# Mutating a minibinder against a Cyanophyceae PIN domain-containing protein

Target sequence: MADKIFIDTAAWIALLNSRDALHDKARLIMDNLMKQKHPLITTEFVLMEVADAISSPTVRSKTIDFIDNLLSLPILLIIPASQDLWKAGWQFYKQRPDKEWGLTESVL

Starting binder sequence: MIDISNATFPIWVVEDDDEDGRYMDVRFYFELDGRTYALTARQPVEGFNSRAAFEELKAHQDETGAEVELLN

This is the structural model for those sequences.
């Protein structure tokens, strides 16, 4: 059984900006994931960060359109933002003092 | 040329951005007859609506000359 691949904020941003240092790699990975129909996972917290990062008036339409399409992408599971998810992520973050991971990463 | 009039469109990504930021090359991923394809086409950044854009590409496939790539 194929494990789901988690897509984080940086990966989504790289797909939307050809000048991002990770753009070419992210695009090639996306081609492979679509070719394989590989199951994907992200969170509403991640998508809120994407919206914040790419929100200037000129680019706003493409960001809105992209996220709306993600809501309908069949291979993508979007974990809802919830108090339970936040609580679980916070407990996980506290149990990993030897890592330099941020809270958003800990929530999933 | 493959006829994409019945294709379903799940997602897009940016392929390239123009220097002035007015236009971008958009890579559309789509499904047709159980296969996954990609198509790249130039689109405006401001006011971009991917669903409307893809419908125009389907309707004008012969006229646009856009290349369809089979992914699997």
């Amino acid at each position: 059984m194929a494990d789901k691949i988690f897509i984080d904020t940086a990966a989504w941003i790289a797909l939307l900006n050809s000048r991002d240092a990770l753009h070419d790699k992210a695009r090639l990975i996306m081609d492979n994931l679509m070719k394989q129909k590989h199951p994907l996972i992200t969170t509403e917290f991640v998508l809120m960060e994407v919206a914040d990062a790419i929100s200037s008036p000129t680019v706003r339409s493409k960001t809105i359109d992209f996220i709306d399409n993600l809501l309908s992408l069949p291979i993508l599971l979007i974990i809802p933002a919830s108090q339970d998810l936040w609580k679980a992520g916070w407990q996980f973050y506290k149990q990993r003092p030897d890592k330099e991971w941020g809270l958003t990463e800990s929530v999933l | 040329m493959i006829d994409i009039s019945n294709a379903t469109f799940p997602i897009w990504v940016v392929e390239d951005d123009d220097e002035d930021g007015r236009y971008m090359d958009v890579r559309f991923y789509f499904e047709l007859d159980g296969r996954t394809y990609a198509l790249t086409a130039r689109q405006p950044v401001e006011g971009f609506n991917s669903r409307a854009a893809f419908e125009e590409l389907k309707a004008h496939q012969d006229e646009t000359g856009a290349e369809v790539e089979l992914l699997n």

All structures and binding effects here are computed predictions, so experiments might show something different.

## G34H

Q: What happens to binding of the target when the binder carries G34H?

A: Predicted binding stays about level. Glycine and histidine at this loop position both only graze target K37, so the added ring appears to contribute little. The starting design remains the reference, the best design so far, on which each variant is built.

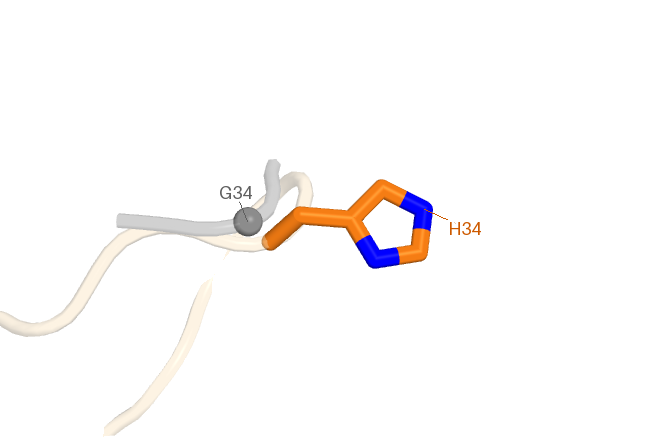
G34H, with the old residue in gray and the new in orange; target residues, blue in close-ups, are too distant to appear here. In every panel, a dashed line is a polar contact in that particular model; only those that persist from model to model count as bonds in the text.

## S50T

Q: Does S50T reduce binding to the target?

A: Yes, predicted binding falls sharply. In the binder's helix, serine hydrogen-bonds to target D65 and N69. Threonine keeps the D65 bonds but merely rests against N69. Its extra methyl may disturb a close polar fit, even though binder N49 gains a bond to D65.

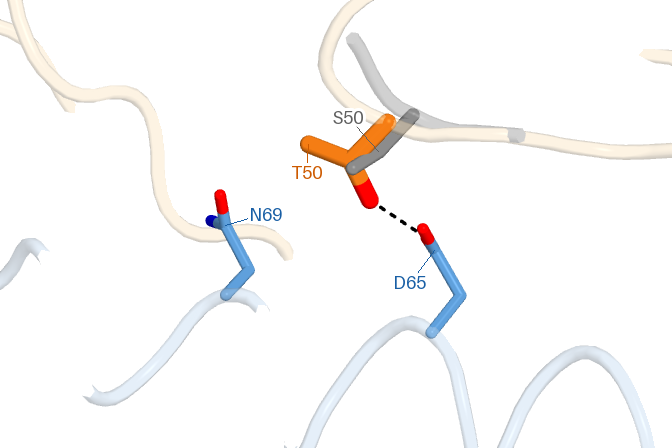
S50T beside target D65 and N69.

## R51E

Q: Would you expect R51E to loosen this binder's hold on the target?

A: Yes, the modelled hold loosens. This helix arginine only brushes target D65 and N69, and glutamate brushes D65 alone. Placing a negative charge near that aspartate may be the cost.

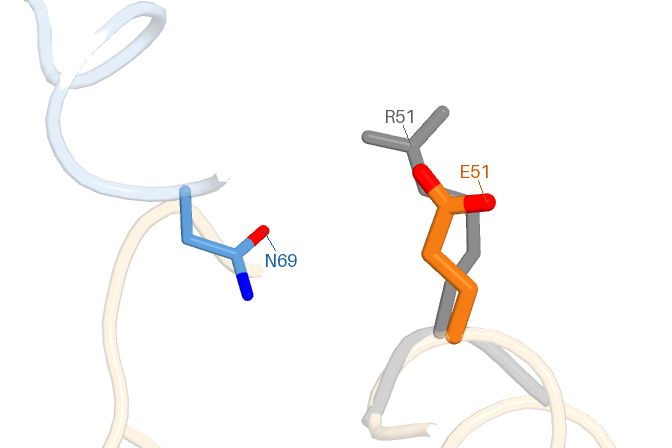
R51E near target N69.

## D17M

Q: Is binding gained or reduced with D17M?

A: Greatly reduced, the model predicts. At the end of the binder's first strand, aspartate hydrogen-bonds to target S18 through both backbone and side chain. Methionine makes only glancing contact with target S18 and K62, so losing this polar anchor is the likely cause.

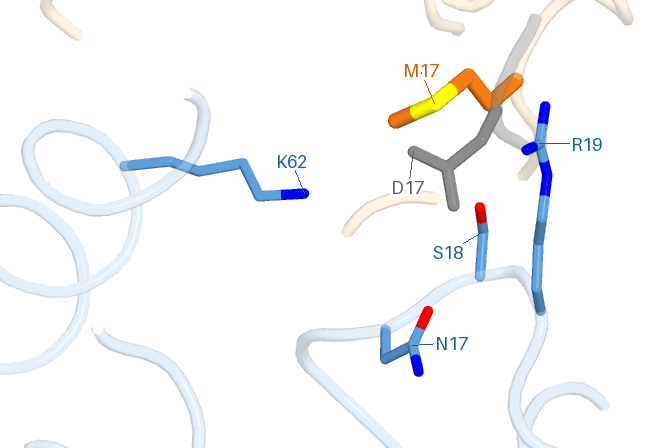
D17M with target N17, S18, R19 and K62.

## E15K

Q: Relative to the reference, is the E15K variant a tighter or a looser binder of the target?

A: Far looser, by prediction. The first-strand glutamate forms a salt bridge with target R27, while its backbone bonds to target H23. The lysine variant cannot be placed reliably on the target, but exchanging attraction to R27 for repulsion would plausibly explain the loss.

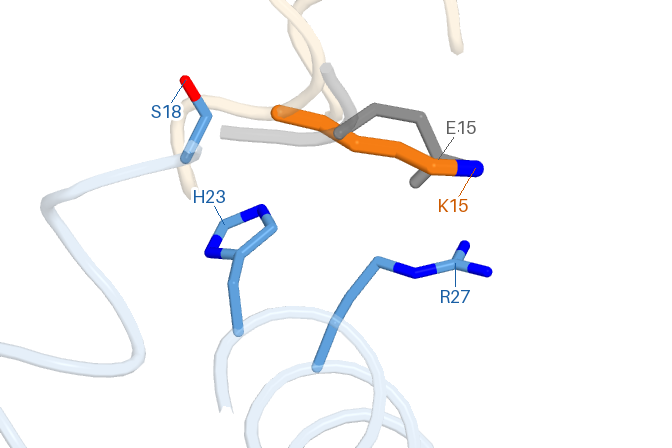
E15K with target S18, H23 and R27.

## R27K

Q: What happens to binding when the binder carries R27K?

A: Binding is expected to deteriorate. Binder R27, on the second strand, forms a salt bridge with target D31 despite lying near the target's own R27. Lysine keeps the bridge and avoids that like-charge contact, yet binder V13 and V14 lose contacts with target L15 and L16, including a backbone hydrogen bond. Arginine may help seat the neighboring strand.

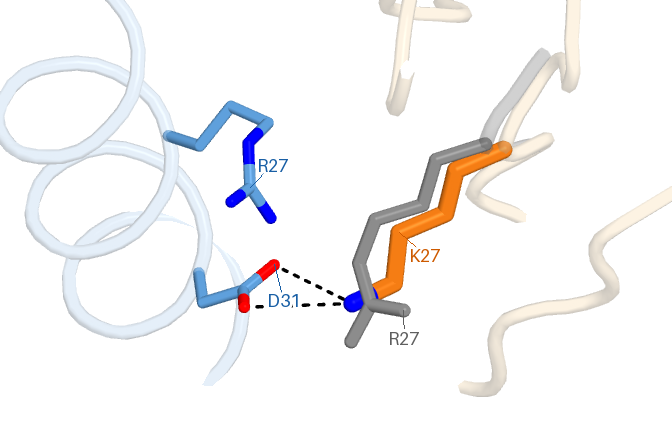
Binder R27K beside target R27 and D31.

## Y29W

Q: Does Y29W reduce binding to the target?

A: Yes, the computed reduction is large. On the second strand, both rings lie against target M30, D31 and M34 and hydrogen-bond to D31. Elsewhere, binder F9, I11 and E15 lose contacts with target N69, F66 and H23, respectively, suggesting that the larger ring displaces the first strand.

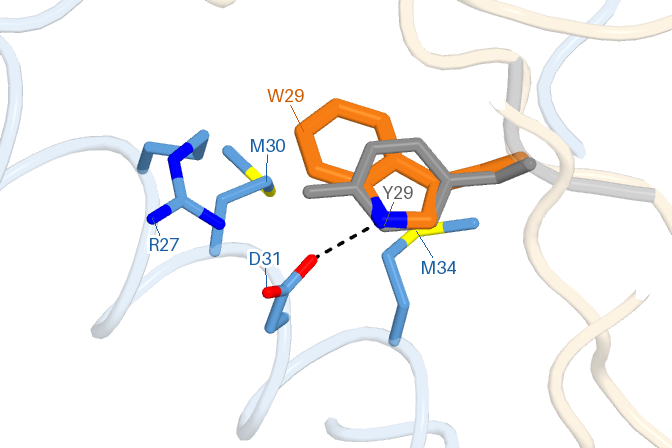
Y29W with target R27, M30, D31 and M34.

## R27D

Q: Would you expect R27D to loosen this binder's hold?

A: Yes, the predicted hold loosens greatly. Aspartate gains a salt bridge with target R27 but gives up the one with target D31. As with lysine, binder V13 and V14 lose contacts with target L15. Matching one nearby charge apparently cannot replace the arrangement arginine supports.

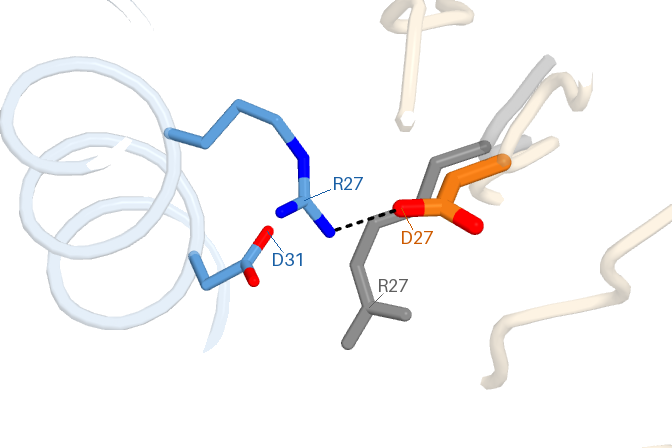
Binder R27D beside target R27 and D31.

## I11Y

Q: Is binding gained or reduced with I11Y?

A: Predicted binding is much reduced. This first-strand isoleucine nestles among hydrophobic target residues M34, F66, L70 and L73. Tyrosine keeps those contacts and reaches target M30, but binder V13 and V14 lose contacts with target L15 and L16. The ring may be too bulky to let the strand settle.

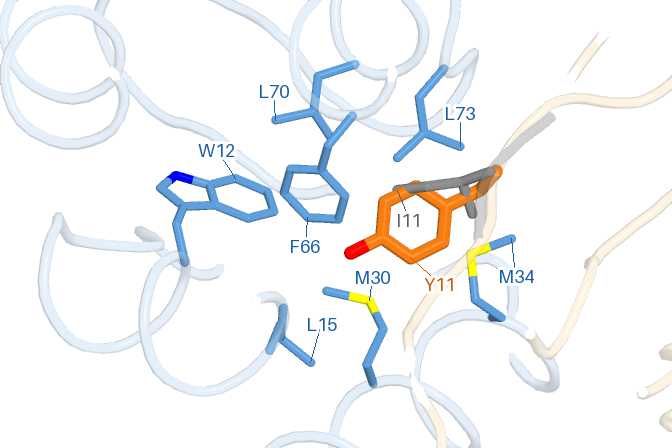
I11Y among target residues including M30, M34, F66, L70 and L73.

## S50E

Q: Relative to the reference, is the S50E variant a tighter or a looser binder?

A: Much looser, the model suggests. No dependable bound arrangement emerges. Where serine hydrogen-bonds to target D65 and N69, glutamate is probably too long, and its charge could also repel D65.

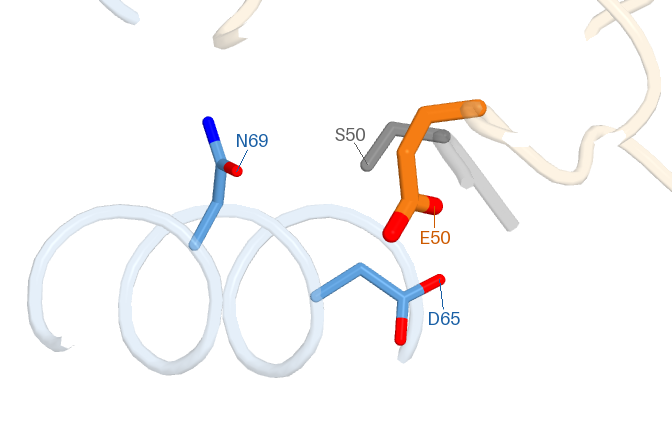
S50E beside target D65 and N69.

## D17R

Q: What happens to binding when the binder carries D17R?

A: Predicted binding deteriorates severely. The variant's position on the target is uncertain, leaving arginine's contacts unknown. Like methionine, it probably cannot reproduce aspartate's short-range hydrogen bonds to target S18, and nearby target R19 may repel it.

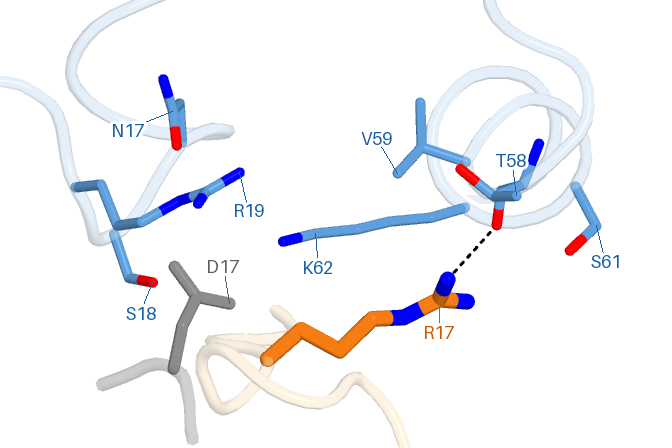
D17R with target residues including S18, R19 and K62.

## E31M

Q: Does E31M reduce binding to the target?

A: Yes, it reduces modelled binding. The second-strand glutamate forms a salt bridge with target K37, which neutral methionine hardly contacts. Losing the charge pair probably matters, although binder V45 and F48 also lose packing against target V59 and D65, respectively.

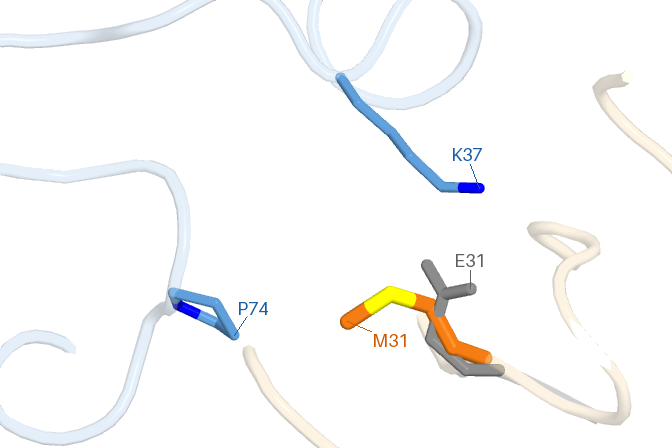
E31M near target K37 and P74.

## V13I

Q: Would you expect V13I to loosen this binder's hold?

A: No, it is predicted to tighten it. On the first strand, valine rests against target L15. Isoleucine, one carbon larger, keeps that contact and also reaches target R27, while binder E15 loses its packing there. The extra reach probably fills the space better. V13I is carried forward into the new reference.

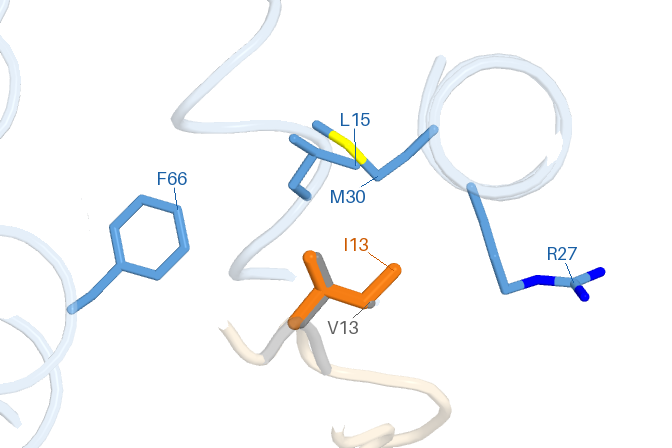
V13I with target L15, R27, M30 and F66.

## V14I

Q: Is binding gained or reduced when V14I is added?

A: Sharply reduced, by prediction. Isoleucine retains valine's backbone bonds to target L15 and H23 and its packing against target L16, and also reaches target K62. Farther along the strand, however, binder D16 and D17 lose hydrogen bonds to target S18. The added bulk may shift that end, and a new salt bridge from binder D17 to target R19 apparently fails to compensate.

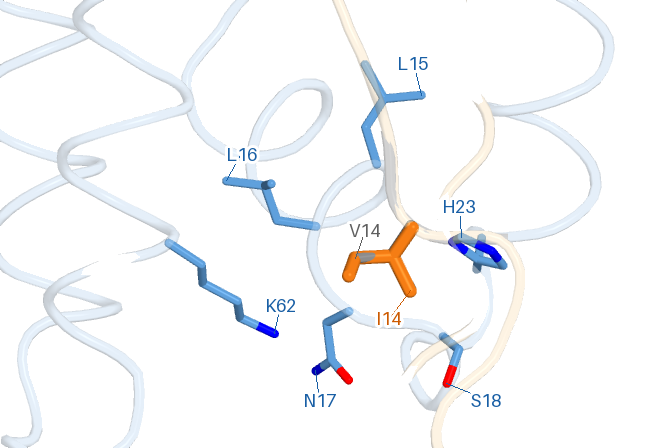
V14I with target residues including L15, L16, S18, H23 and K62.

## P10L

Q: Relative to the reference, is the P10L variant a tighter or a looser binder?

A: Tighter, according to the model. Near the start of the first strand, proline touches target L73. Leucine instead lies against target M34 and P74, and binder I11 gains contact with target N69. A longer, flexible nonpolar side chain seems to suit this hydrophobic patch. P10L joins V13I in the reference.

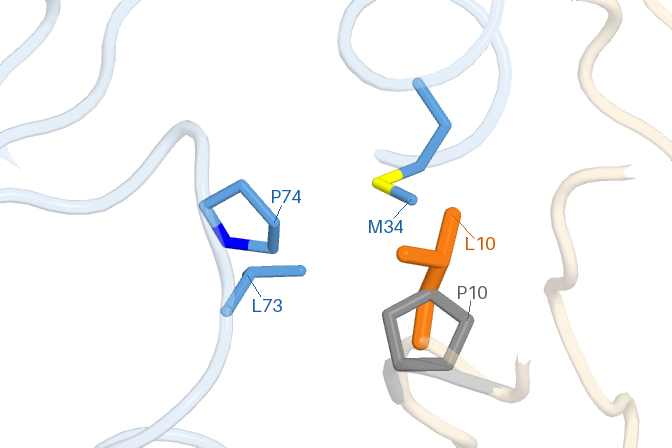
P10L with target M34, L73 and P74.

## V14P

Q: What happens to binding when the binder carries V14P?

A: Computed binding deteriorates. Proline keeps valine's contacts with target L16 and H23, but it has no amide hydrogen to donate, and the backbone bond to target L15 disappears. Binder I11 also loses target F66 and L70, and binder D17 loses a bond to target S18, suggesting disruption along the strand.

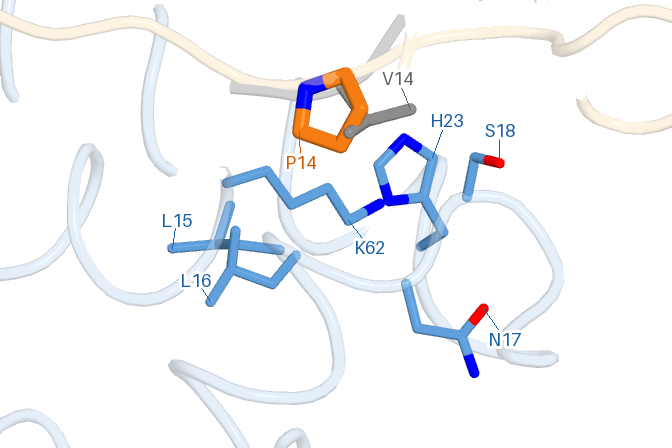
V14P with target residues including L15, L16, S18 and H23.

## S50V

Q: Does S50V reduce binding to the target?

A: Yes, predicted binding drops steeply, and the model finds no trustworthy placement. Valine lacks the hydroxyl that serine offers target D65 and N69. Since threonine keeps a hydroxyl and also fares badly, small size probably matters too.

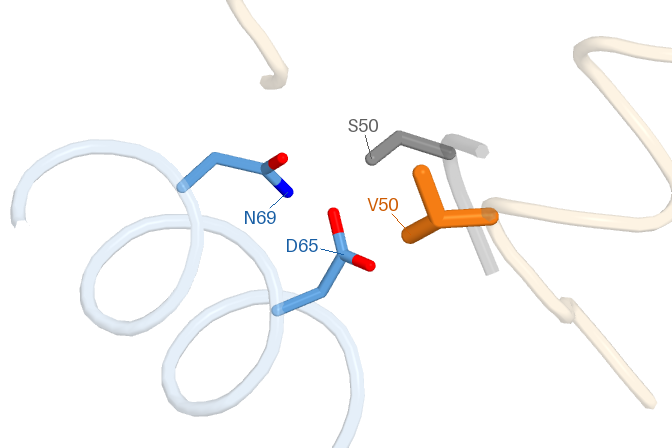
S50V laid onto the earlier design's pose, beside target D65 and N69.

## F48N

Q: Would you expect F48N to loosen this binder's hold?

A: Yes, the modelled hold is far looser. This loop phenylalanine presses against target K62, which the smaller, polar asparagine scarcely reaches. Binder W12 also loses packing against target L16 and K62, and binder I11 against target M34. The ring may cover the lysine's hydrocarbon stem and support the surrounding fit.

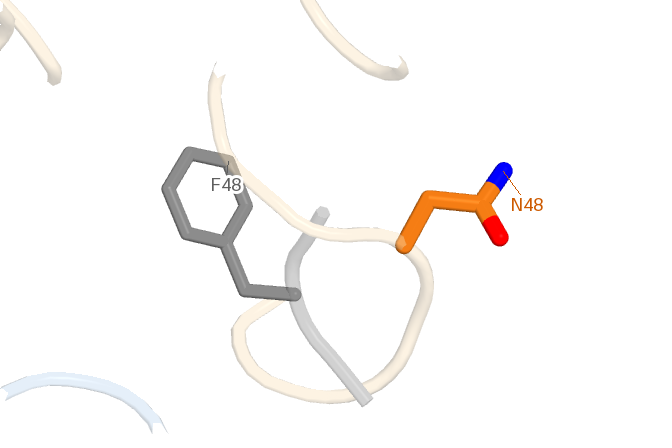
F48N, with the old binder laid onto the new pose and no target residue near enough to draw.

## The final design

The best design overall carries P10L and V13I and is predicted to bind far better than the start.

Final sequence: MIDISNATFLIWIVEDDDEDGRYMDVRFYFELDGRTYALTARQPVEGFNSRAAFEELKAHQDETGAEVELLN

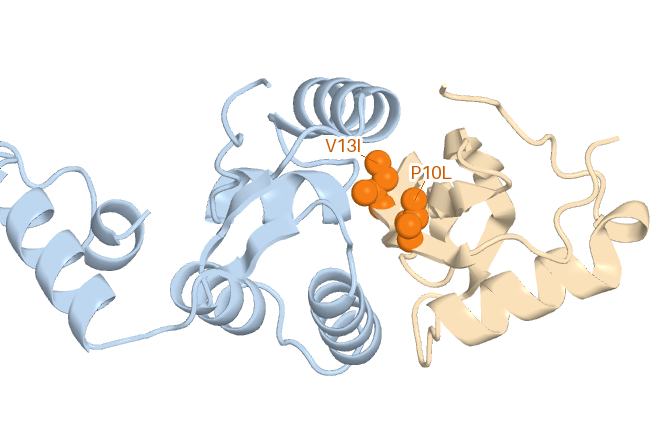
The final complex, with the target pale blue, the binder pale orange, and the P10L and V13I side chains as orange spheres.

## What this target wants from a binder

The predictions favor a closely fitted first strand. Binder L10 and I11 cover the hydrophobic patch around target M34, binder W12 lies against target L16, K62 and F66, and binder I13 spans target L15 and R27. Binder position 14 favors valine, its backbone bonded to target L15. Off this strand, the aromatic binder residues Y29 and F48 are preferred to the replacements tried.

Around that packing, the predictions favor specific polar partners: binder E15 with target R27, binder R27 with target D31, and binder E31 with target K37. Short hydrogen-bonding side chains suit binder D17, facing target S18, and binder S50, facing target D65 and N69.

They disfavor reversing the binder's charges at 15, 17, 27 or 51, removing them at 17 or 31, and even swapping arginine for lysine at 27. Also disfavored are extra bulk at 11, 14, 29 or 50, proline at 14, and a small polar residue at 48. Added nonpolar reach is predicted to help at 10 and 13, whereas elsewhere a new contact often comes at the expense of existing ones along the strand.